A binder at this site had to cover exposed hydrophobic side chains on a helix and its neighbouring loops while also accommodating the arginines and lysines among them, whose charges are costly to strip of water. The target was the PTS galactitol transporter subunit IIB from Spirochaetota, and the binder was a 77-residue minibinder. All structures here were modelled, so every effect on binding is a prediction, not a measurement.

Target sequence: MSLIPRDYESVICHITSTSKVDAINEVIDQCSVFKTLPDVQRFKRAVIHREEIETTGIGHGIAIAHGKVRNLSQIHVGLGLSECGVDYDAKDGKPVHFLFVIASSPTRQFEYIRTLSALLRTVRNPEVRDELLSLDGTYVCPPPLSSQGNSLMRMLATQHFSWLWWPETT

Starting binder: MSTIKKLKKRFPKEINEEFLKEIEEFLKEIEKESKNFSPEKQKEVKRILKEIDETTDYDELTDLLAELLIIGAENFQ

Predicted starting complex, target first:
């Protein structure tokens, strides 16, 4: 039984894989948002090939794996939540618990950049990461989230990502 | 000529005003925050900012921006 709220089942999944390659493939297979890709197997290879150049595990339990898909009209983002952690070769040497996978068009790369900015700005907040871990728990309906947690969940549910801007001053 | 003005001139079809504003906000923030990074990371940020300022290749620009976002996320306090 999925513990992910029904509104997010296409874009968030629980993963059980413990290796980098298996975890990436599991997120792509389990997040139904990726079912609309024209060639899922080619996308998997693109993501893994990019990962072999340099790990996308940025520390703090976060990884942002990505691959380009030709003629993709809209960015696709899935999130895998790992209770046990993935052996991801992350930059801080710690397991990954929050594996984002991004499919983007090579001709619309500013959508990818906007998305990356939005994801990084929200998940860098340890409160948001704690809230995501609570989704890995026993909830049929998630507990109330912080303002930033709600923003991340809304962006994931809608697949629409905007810059999170903080005021310059004060 | 500022980097932002150069980008607008070099990539008028690829970068609209909204994206240009978003890039400007990001570059301002990362430059500010990078002063708190390790000396190694400060050097890396400076290299990437210089490459952004000089590039005429749109794909290179987007790769550089992504690299810079990731460095920021690794090193923001």

Each trial altered the baseline, meaning the best design up to that point. Substitutions always refer to the binder, which met the target mainly through helices 2 and 4.

Trial 1 made Phe19Tyr in helix 2, where the phenylalanine rested against target Phe110. Relative to the baseline, the variant was predicted to bind better, and the substitution was kept. Tyr19 lay against the same target residue, so the contacts did not explain what the added hydroxyl contributed.

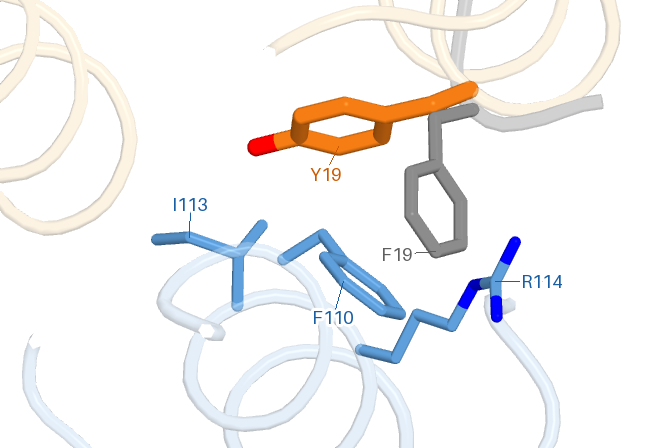
Phe19Tyr, with the old side chain in gray, the new one in orange, and target Phe110, Ile113 and Arg114 in blue. These views use one predicted model apiece and draw its polar contacts as dashes; the discussion ignores those that don't recur across predictions.

Trial 2 made Ala73Gly in helix 4, removing a methyl group that touched target Leu120. When it was introduced, predicted binding was greatly weakened, and Ala73 stayed. The glycine had no stable contact with the target. Lost packing probably contributed, as may glycine's tendency to destabilize helices.

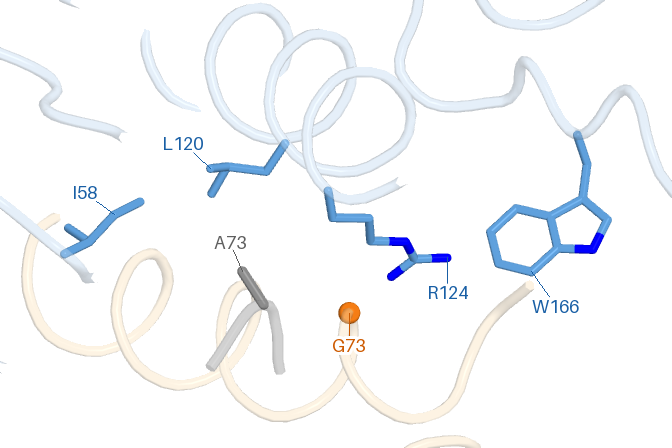
Ala73Gly beside target Ile58, Leu120, Arg124 and Trp166.

Trial 3 combined Thr62Met and Leu69Phe in helix 4. Thr62 hydrogen-bonded to target Gln109 and touched Ile113, while Leu69 sat against target Leu116 and Ser117. The pair's predicted affinity trailed far behind the baseline's, and both were dropped. The binder could not be placed reliably, leaving no new contacts to interpret. Two larger side chains may have crowded the target helix, but their effects could not be separated.

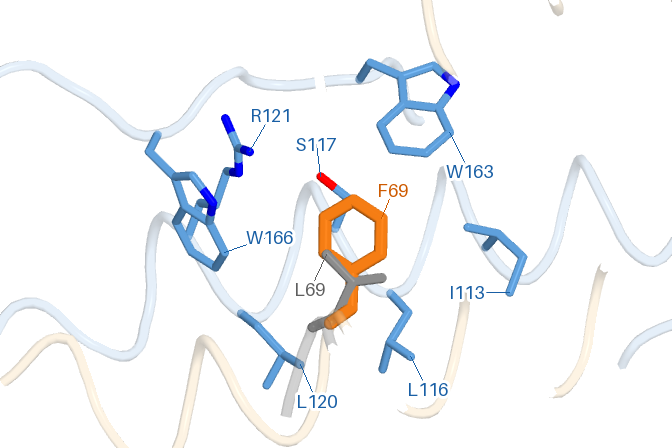
Leu69Phe with nearby target residues including Ile113, Leu116, Ser117 and Leu120.

Trial 4 made Ala73Phe, replacing the small contact with target Leu120. For this variant, the interface was predicted to bind better, and it became the baseline. The ring reached target Ile58, His60, Ile62, Arg124 and Trp166 as well as Leu120, suggesting that it filled a hollow that alanine had left open. Elsewhere, binder Asp59 gained a salt bridge to target Lys68, binder Thr62 met target Tyr112, and binder Phe76 formed a backbone hydrogen bond with target Arg124.

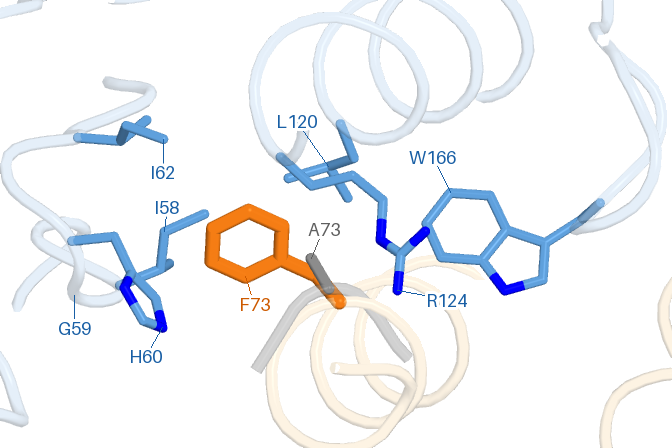
Ala73Phe among target Ile58, His60, Ile62, Leu120, Arg124 and Trp166.

Trial 5 paired Leu69Trp with Phe73Ser, changing both the leucine against target Leu116 and Ser117 and the ring in the hollow by target Leu120. Relative to the baseline, the pair was expected to bind far worse, and it was discarded. No dependable binding arrangement emerged. Tryptophan may have been too bulky and serine too small and polar, though either alone might have sufficed.

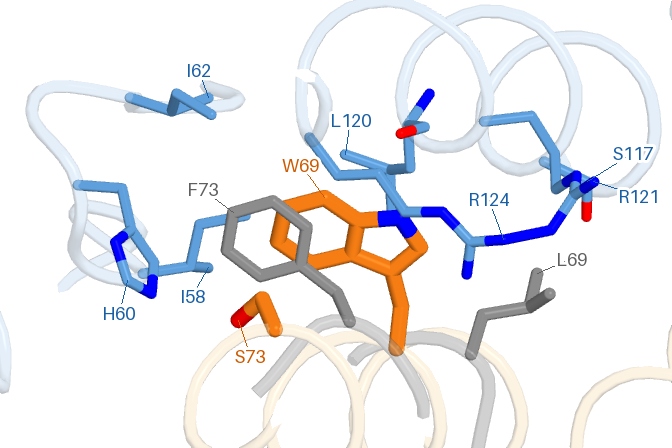
Leu69Trp and Phe73Ser with target residues including Ile58, His60, Ser117 and Leu120.

Trial 6 made Glu18Gln in helix 2, where the glutamate formed a salt bridge with target Arg114. With this substitution, modelled binding was weakened, so Glu18 remained. Gln18 only grazed the arginine, and binder Phe76 lost a contact with target Trp166. Because glutamine is close to glutamate in size, the missing negative charge was the likely cause.

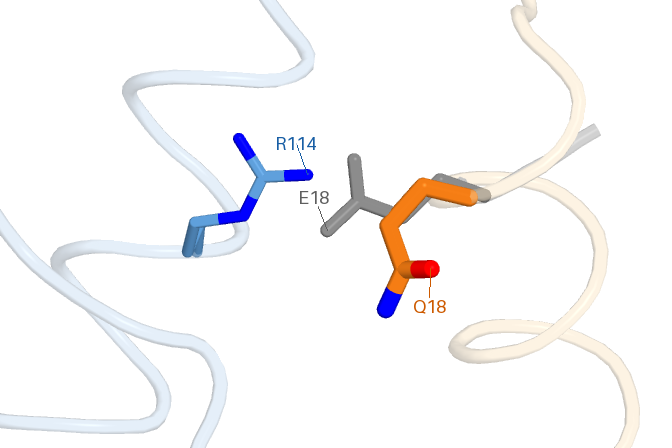
Glu18Gln next to target Arg114.

Trial 7 combined Glu25Met in helix 2 with Gly72Gln in helix 4. Glu25 lay against target Trp165 and hydrogen-bonded to it, while Gly72 just brushed target Trp166. The pair's predicted affinity exceeded the baseline's, and both were carried forward. Met25 still lay against the tryptophan, and target Arg121 gained a hydrogen bond from binder Gln72 and a salt bridge from binder Glu29. The contacts that binder Asp59, Thr62 and Phe76 had gained in trial 4 disappeared. Engaging the arginine may have outweighed those losses, but neither substitution was tested alone.

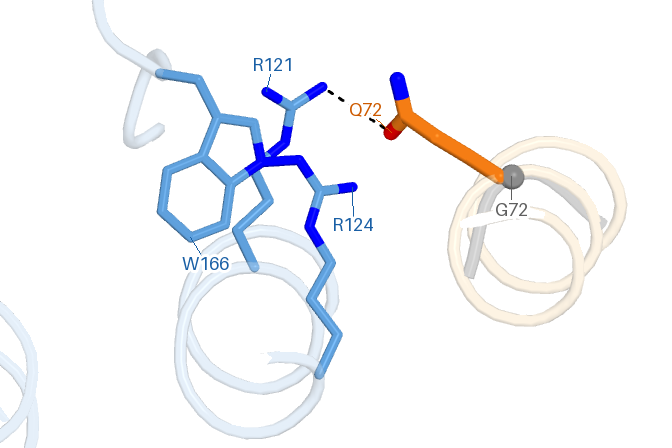
Gly72Gln near target Arg121, Arg124 and Trp166.

Trial 8 made Leu69Met at the contact with target Leu116 and Ser117. The resulting interface was predicted to bind about as well as before, so leucine stayed. Methionine kept both contacts and added target Ile113 and Trp163, while binder Thr62 regained target Tyr112. A flexible hydrophobic chain of similar volume apparently fitted, but touching more residues brought no clear benefit.

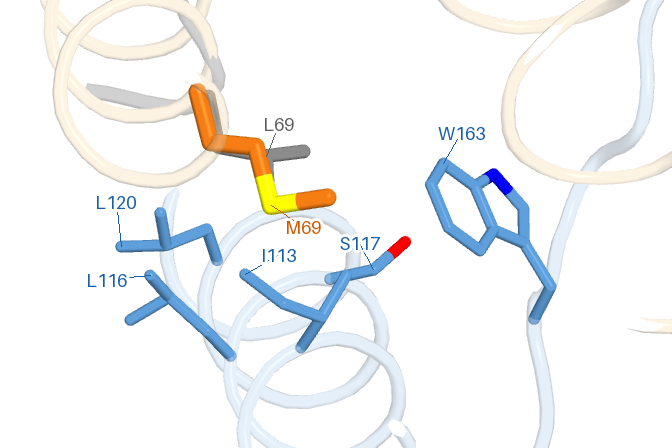
Leu69Met against target Ile113, Leu116, Ser117, Leu120 and Trp163.

Trial 9 made Asp59Trp in helix 4, where the aspartate now hydrogen-bonded to target Gln109. The variant was predicted to bind worse than the baseline and was set aside. Tryptophan lay against target Lys68, Pro106 and Gln109 without that bond. Binder Leu69 picked up target Trp163, but binder Tyr19 lost a contact it had by then acquired with target Ile113. This fairly polar patch probably suited a small hydrogen-bond acceptor better than a large ring.

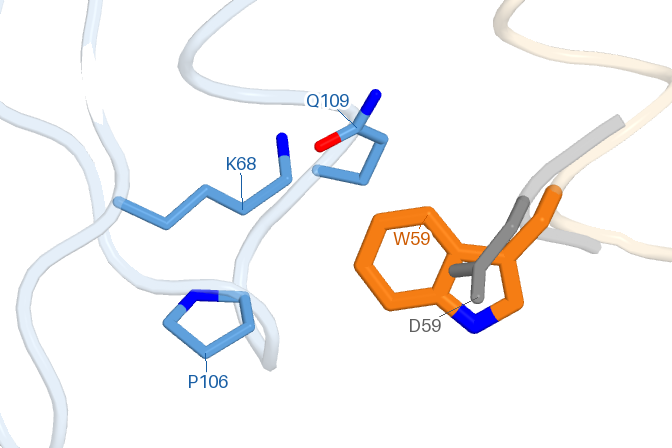
Asp59Trp beside target Lys68, Pro106 and Gln109.

Trial 10 made Phe73Tyr, adding a hydroxyl to the ring held among target Ile58, His60, Ile62, Leu120 and Arg124. On its introduction, predicted binding was left essentially unchanged, and Phe73 was retained. Tyrosine hydrogen-bonded to the backbone of target Gly59 and exchanged target Ile62 for Val123. The new bond may only have repaid the cost of taking the hydroxyl out of water.

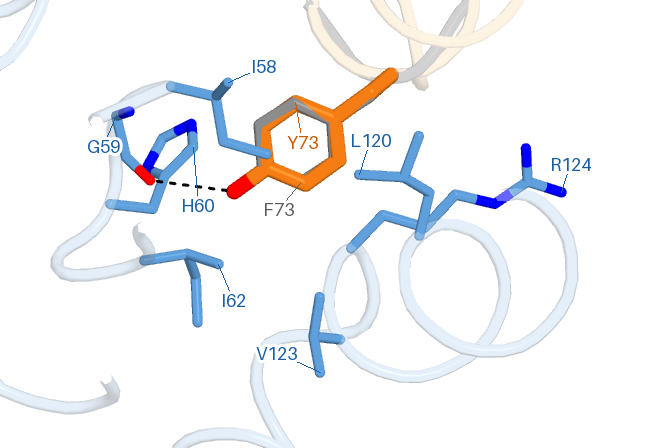
Phe73Tyr with target residues including Gly59, His60, Ile62, Leu120 and Val123.

Trial 11 combined Ala66Asn and Leu69Ile in helix 4. Ala66 lightly touched target Tyr112, Ile113 and Leu116, and Leu69 rested on target Leu116 and Ser117. The pair's computed affinity fell far below the baseline's, and neither was kept. Both new side chains reached target Ile113, and isoleucine retained leucine's partners, but binder Tyr19, Met25 and Gln72 lost their respective contacts with target Ile113, Trp165 and Arg121. A polar amide in a tight hydrophobic space, branching close to the backbone, or both may have shifted the binder.

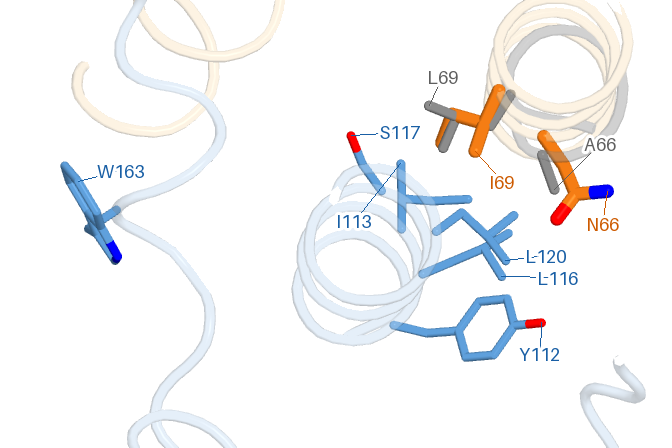
Ala66Asn and Leu69Ile facing target Tyr112, Ile113, Leu116 and Ser117.

Trial 12 paired Leu69Ala, opposite target Leu116 and Ser117, with Phe76Leu in the binder's terminal loop, where the ring leaned on target Arg124. For this variant, the modelled interface bound far worse, and the baseline stood. Leu76 still touched the arginine, but Ala69 kept only target Leu116. Binder Asp59 and Thr62 also lost their hydrogen bonds to target Gln109. A gap left at position 69 was a plausible cause, although the loop substitution could have contributed.

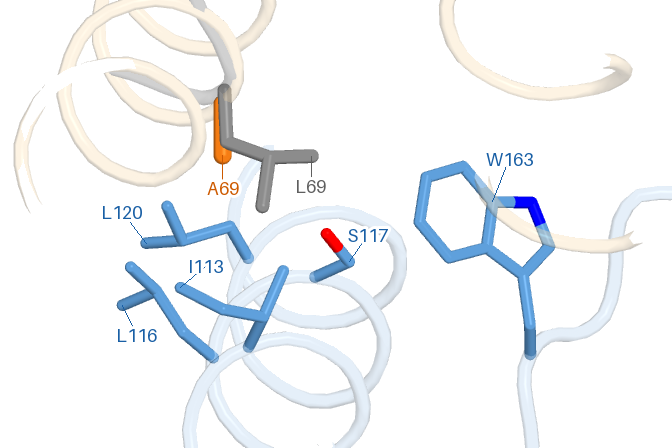
Leu69Ala opposite target Ile113, Leu116, Ser117 and Leu120.

Trial 13 made Glu18Arg and Phe26Tyr in helix 2, where Glu18 paired with target Arg114 and Phe26 lay against target Trp163. Relative to the baseline, the variant was expected to bind worse and was dropped. Tyr26 preserved the tryptophan contact, whereas Arg18 put a positive charge close to the target arginine. Repulsion in place of a salt bridge would agree with trial 6, though the tyrosine's share was unknown.

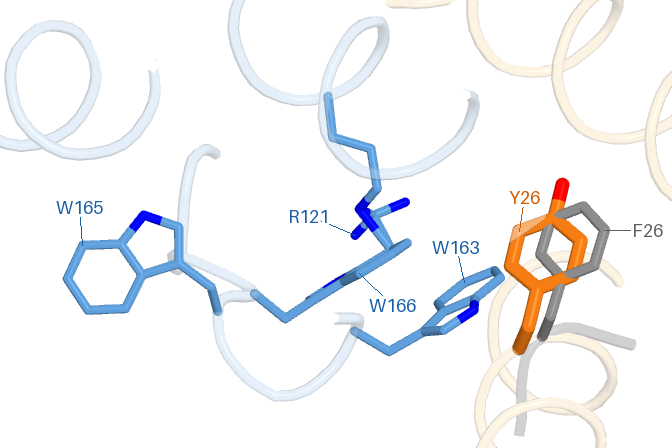
Phe26Tyr near target Arg121, Trp163, Trp165 and Trp166.

Trial 14 made Tyr19Met, replacing a ring that touched target Phe110 and Ile113. With methionine in place, computed binding was about the same, and Tyr19 stayed. Met19 kept only target Phe110, which binder Glu22 and Ile23 now also touched. That repacking may have compensated, and an aromatic ring did not appear essential here.

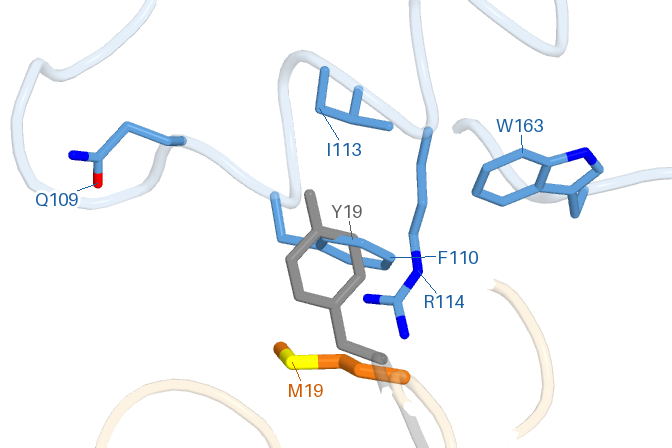
Tyr19Met with target residues including Phe110, Ile113 and Arg114.

Trial 15 combined Tyr58His and Phe73Leu in helix 4. Tyr58 rested on target Gln109, and Phe73 occupied the hollow by target Leu120. The predicted affinity trailed the baseline's by a wide margin, so neither was adopted. His58 still met the glutamine, while Leu73 kept target Ile58, Ile62 and Arg124 but lost His60 and Leu120. Leucine probably filled the hollow less fully than a ring, but the histidine may also have carried a cost.

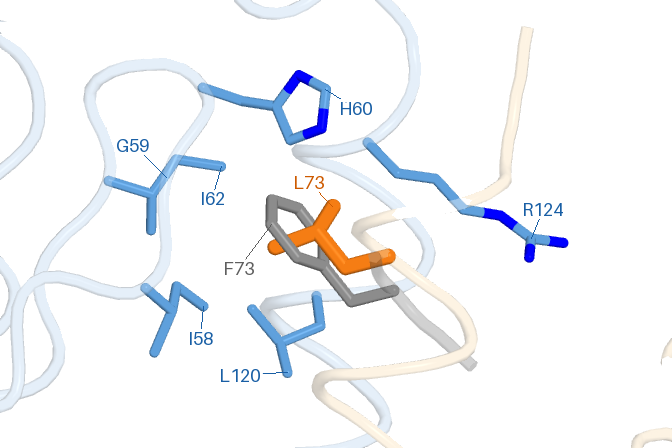
Phe73Leu among target Ile58, His60, Ile62, Leu120 and Arg124.

Trial 16 made Leu69Tyr alone, at the contact with target Leu116 and Ser117. This interface was predicted to bind far worse, and leucine remained. Tyrosine touched target Ile113 and Ser117 but not Leu116, and binder Thr62 lost its hydrogen bond to target Gln109. A large, rigid ring probably did not fit between the helices, consistent with the paired substitutions in trials 3 and 5.

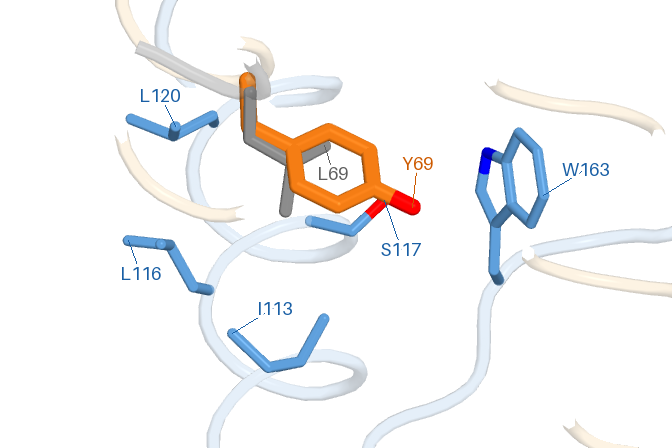
Leu69Tyr facing target Ile113, Leu116, Ser117 and Leu120.

Trial 17 made Tyr58Arg, replacing the ring that lay on target Gln109. Compared with the baseline, the variant was predicted to bind worse and was not kept. Arginine hydrogen-bonded to that glutamine, while binder Thr62 lost its own bond to it. Binder Ile15 and Leu61 gained contacts with target Phe110, but these apparently did not offset the lost ring and threonine bond.

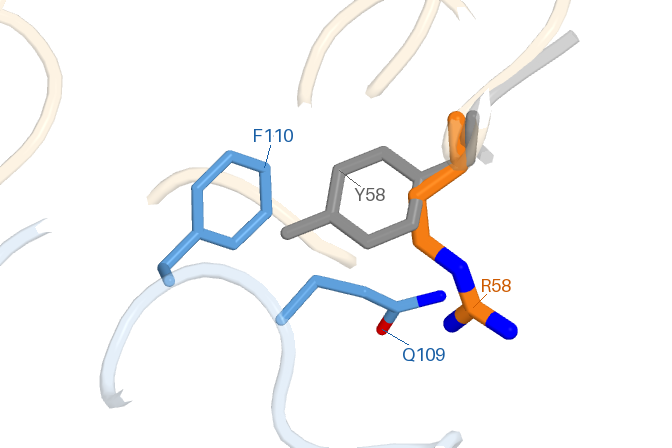
Tyr58Arg beside target Gln109 and Phe110.

The best design overall was the baseline established in trial 7, carrying Phe19Tyr, Glu25Met, Gly72Gln and Ala73Phe. It was predicted to bind far better than the starting binder, and its interface was modelled with confidence.

Final binder: MSTIKKLKKRFPKEINEEYLKEIEMFLKEIEKESKNFSPEKQKEVKRILKEIDETTDYDELTDLLAELLIIQFENFQ

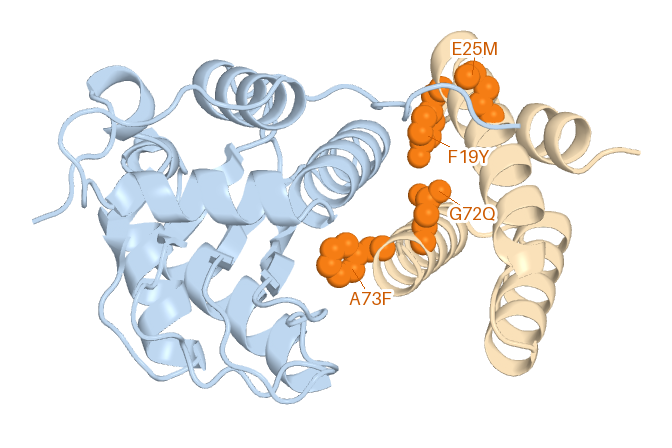
The whole final complex, with the target in pale blue, the binder in pale orange and the side chains that differ from the start as orange spheres.

Taken together, the predictions favored two differently sized hydrophobic anchors on binder helix 4. Position 73 did best with an aromatic ring, phenylalanine or tyrosine, in the hollow lined by target Ile58, His60, Leu120 and Arg124. Alanine was poorer there, and glycine much poorer again. Position 69 suited leucine or methionine against target Leu116 and Ser117. Tyrosine was strongly disfavored at that position, as were phenylalanine, tryptophan, isoleucine and alanine, though those four were seen only alongside other substitutions.

Around the anchors, the predictions favored acidic or polar partners for the target's positive charges. The clearest case was binder Glu18 opposite target Arg114, a charge best neither removed nor reversed. The final model also paired binder Glu22 with that arginine, binder Glu29 and Gln72 with target Arg121, and binder Glu74 with target Lys91. Helix 2 covered the target's aromatics, with tyrosine or methionine at position 19 on target Phe110, and Met25 and Phe26 on target Trp165 and Trp163. Near target Gln109, the predictions favored keeping binder Tyr58 and the small hydrogen-bonding Asp59 and Thr62, and avoiding arginine at 58 or tryptophan at 59.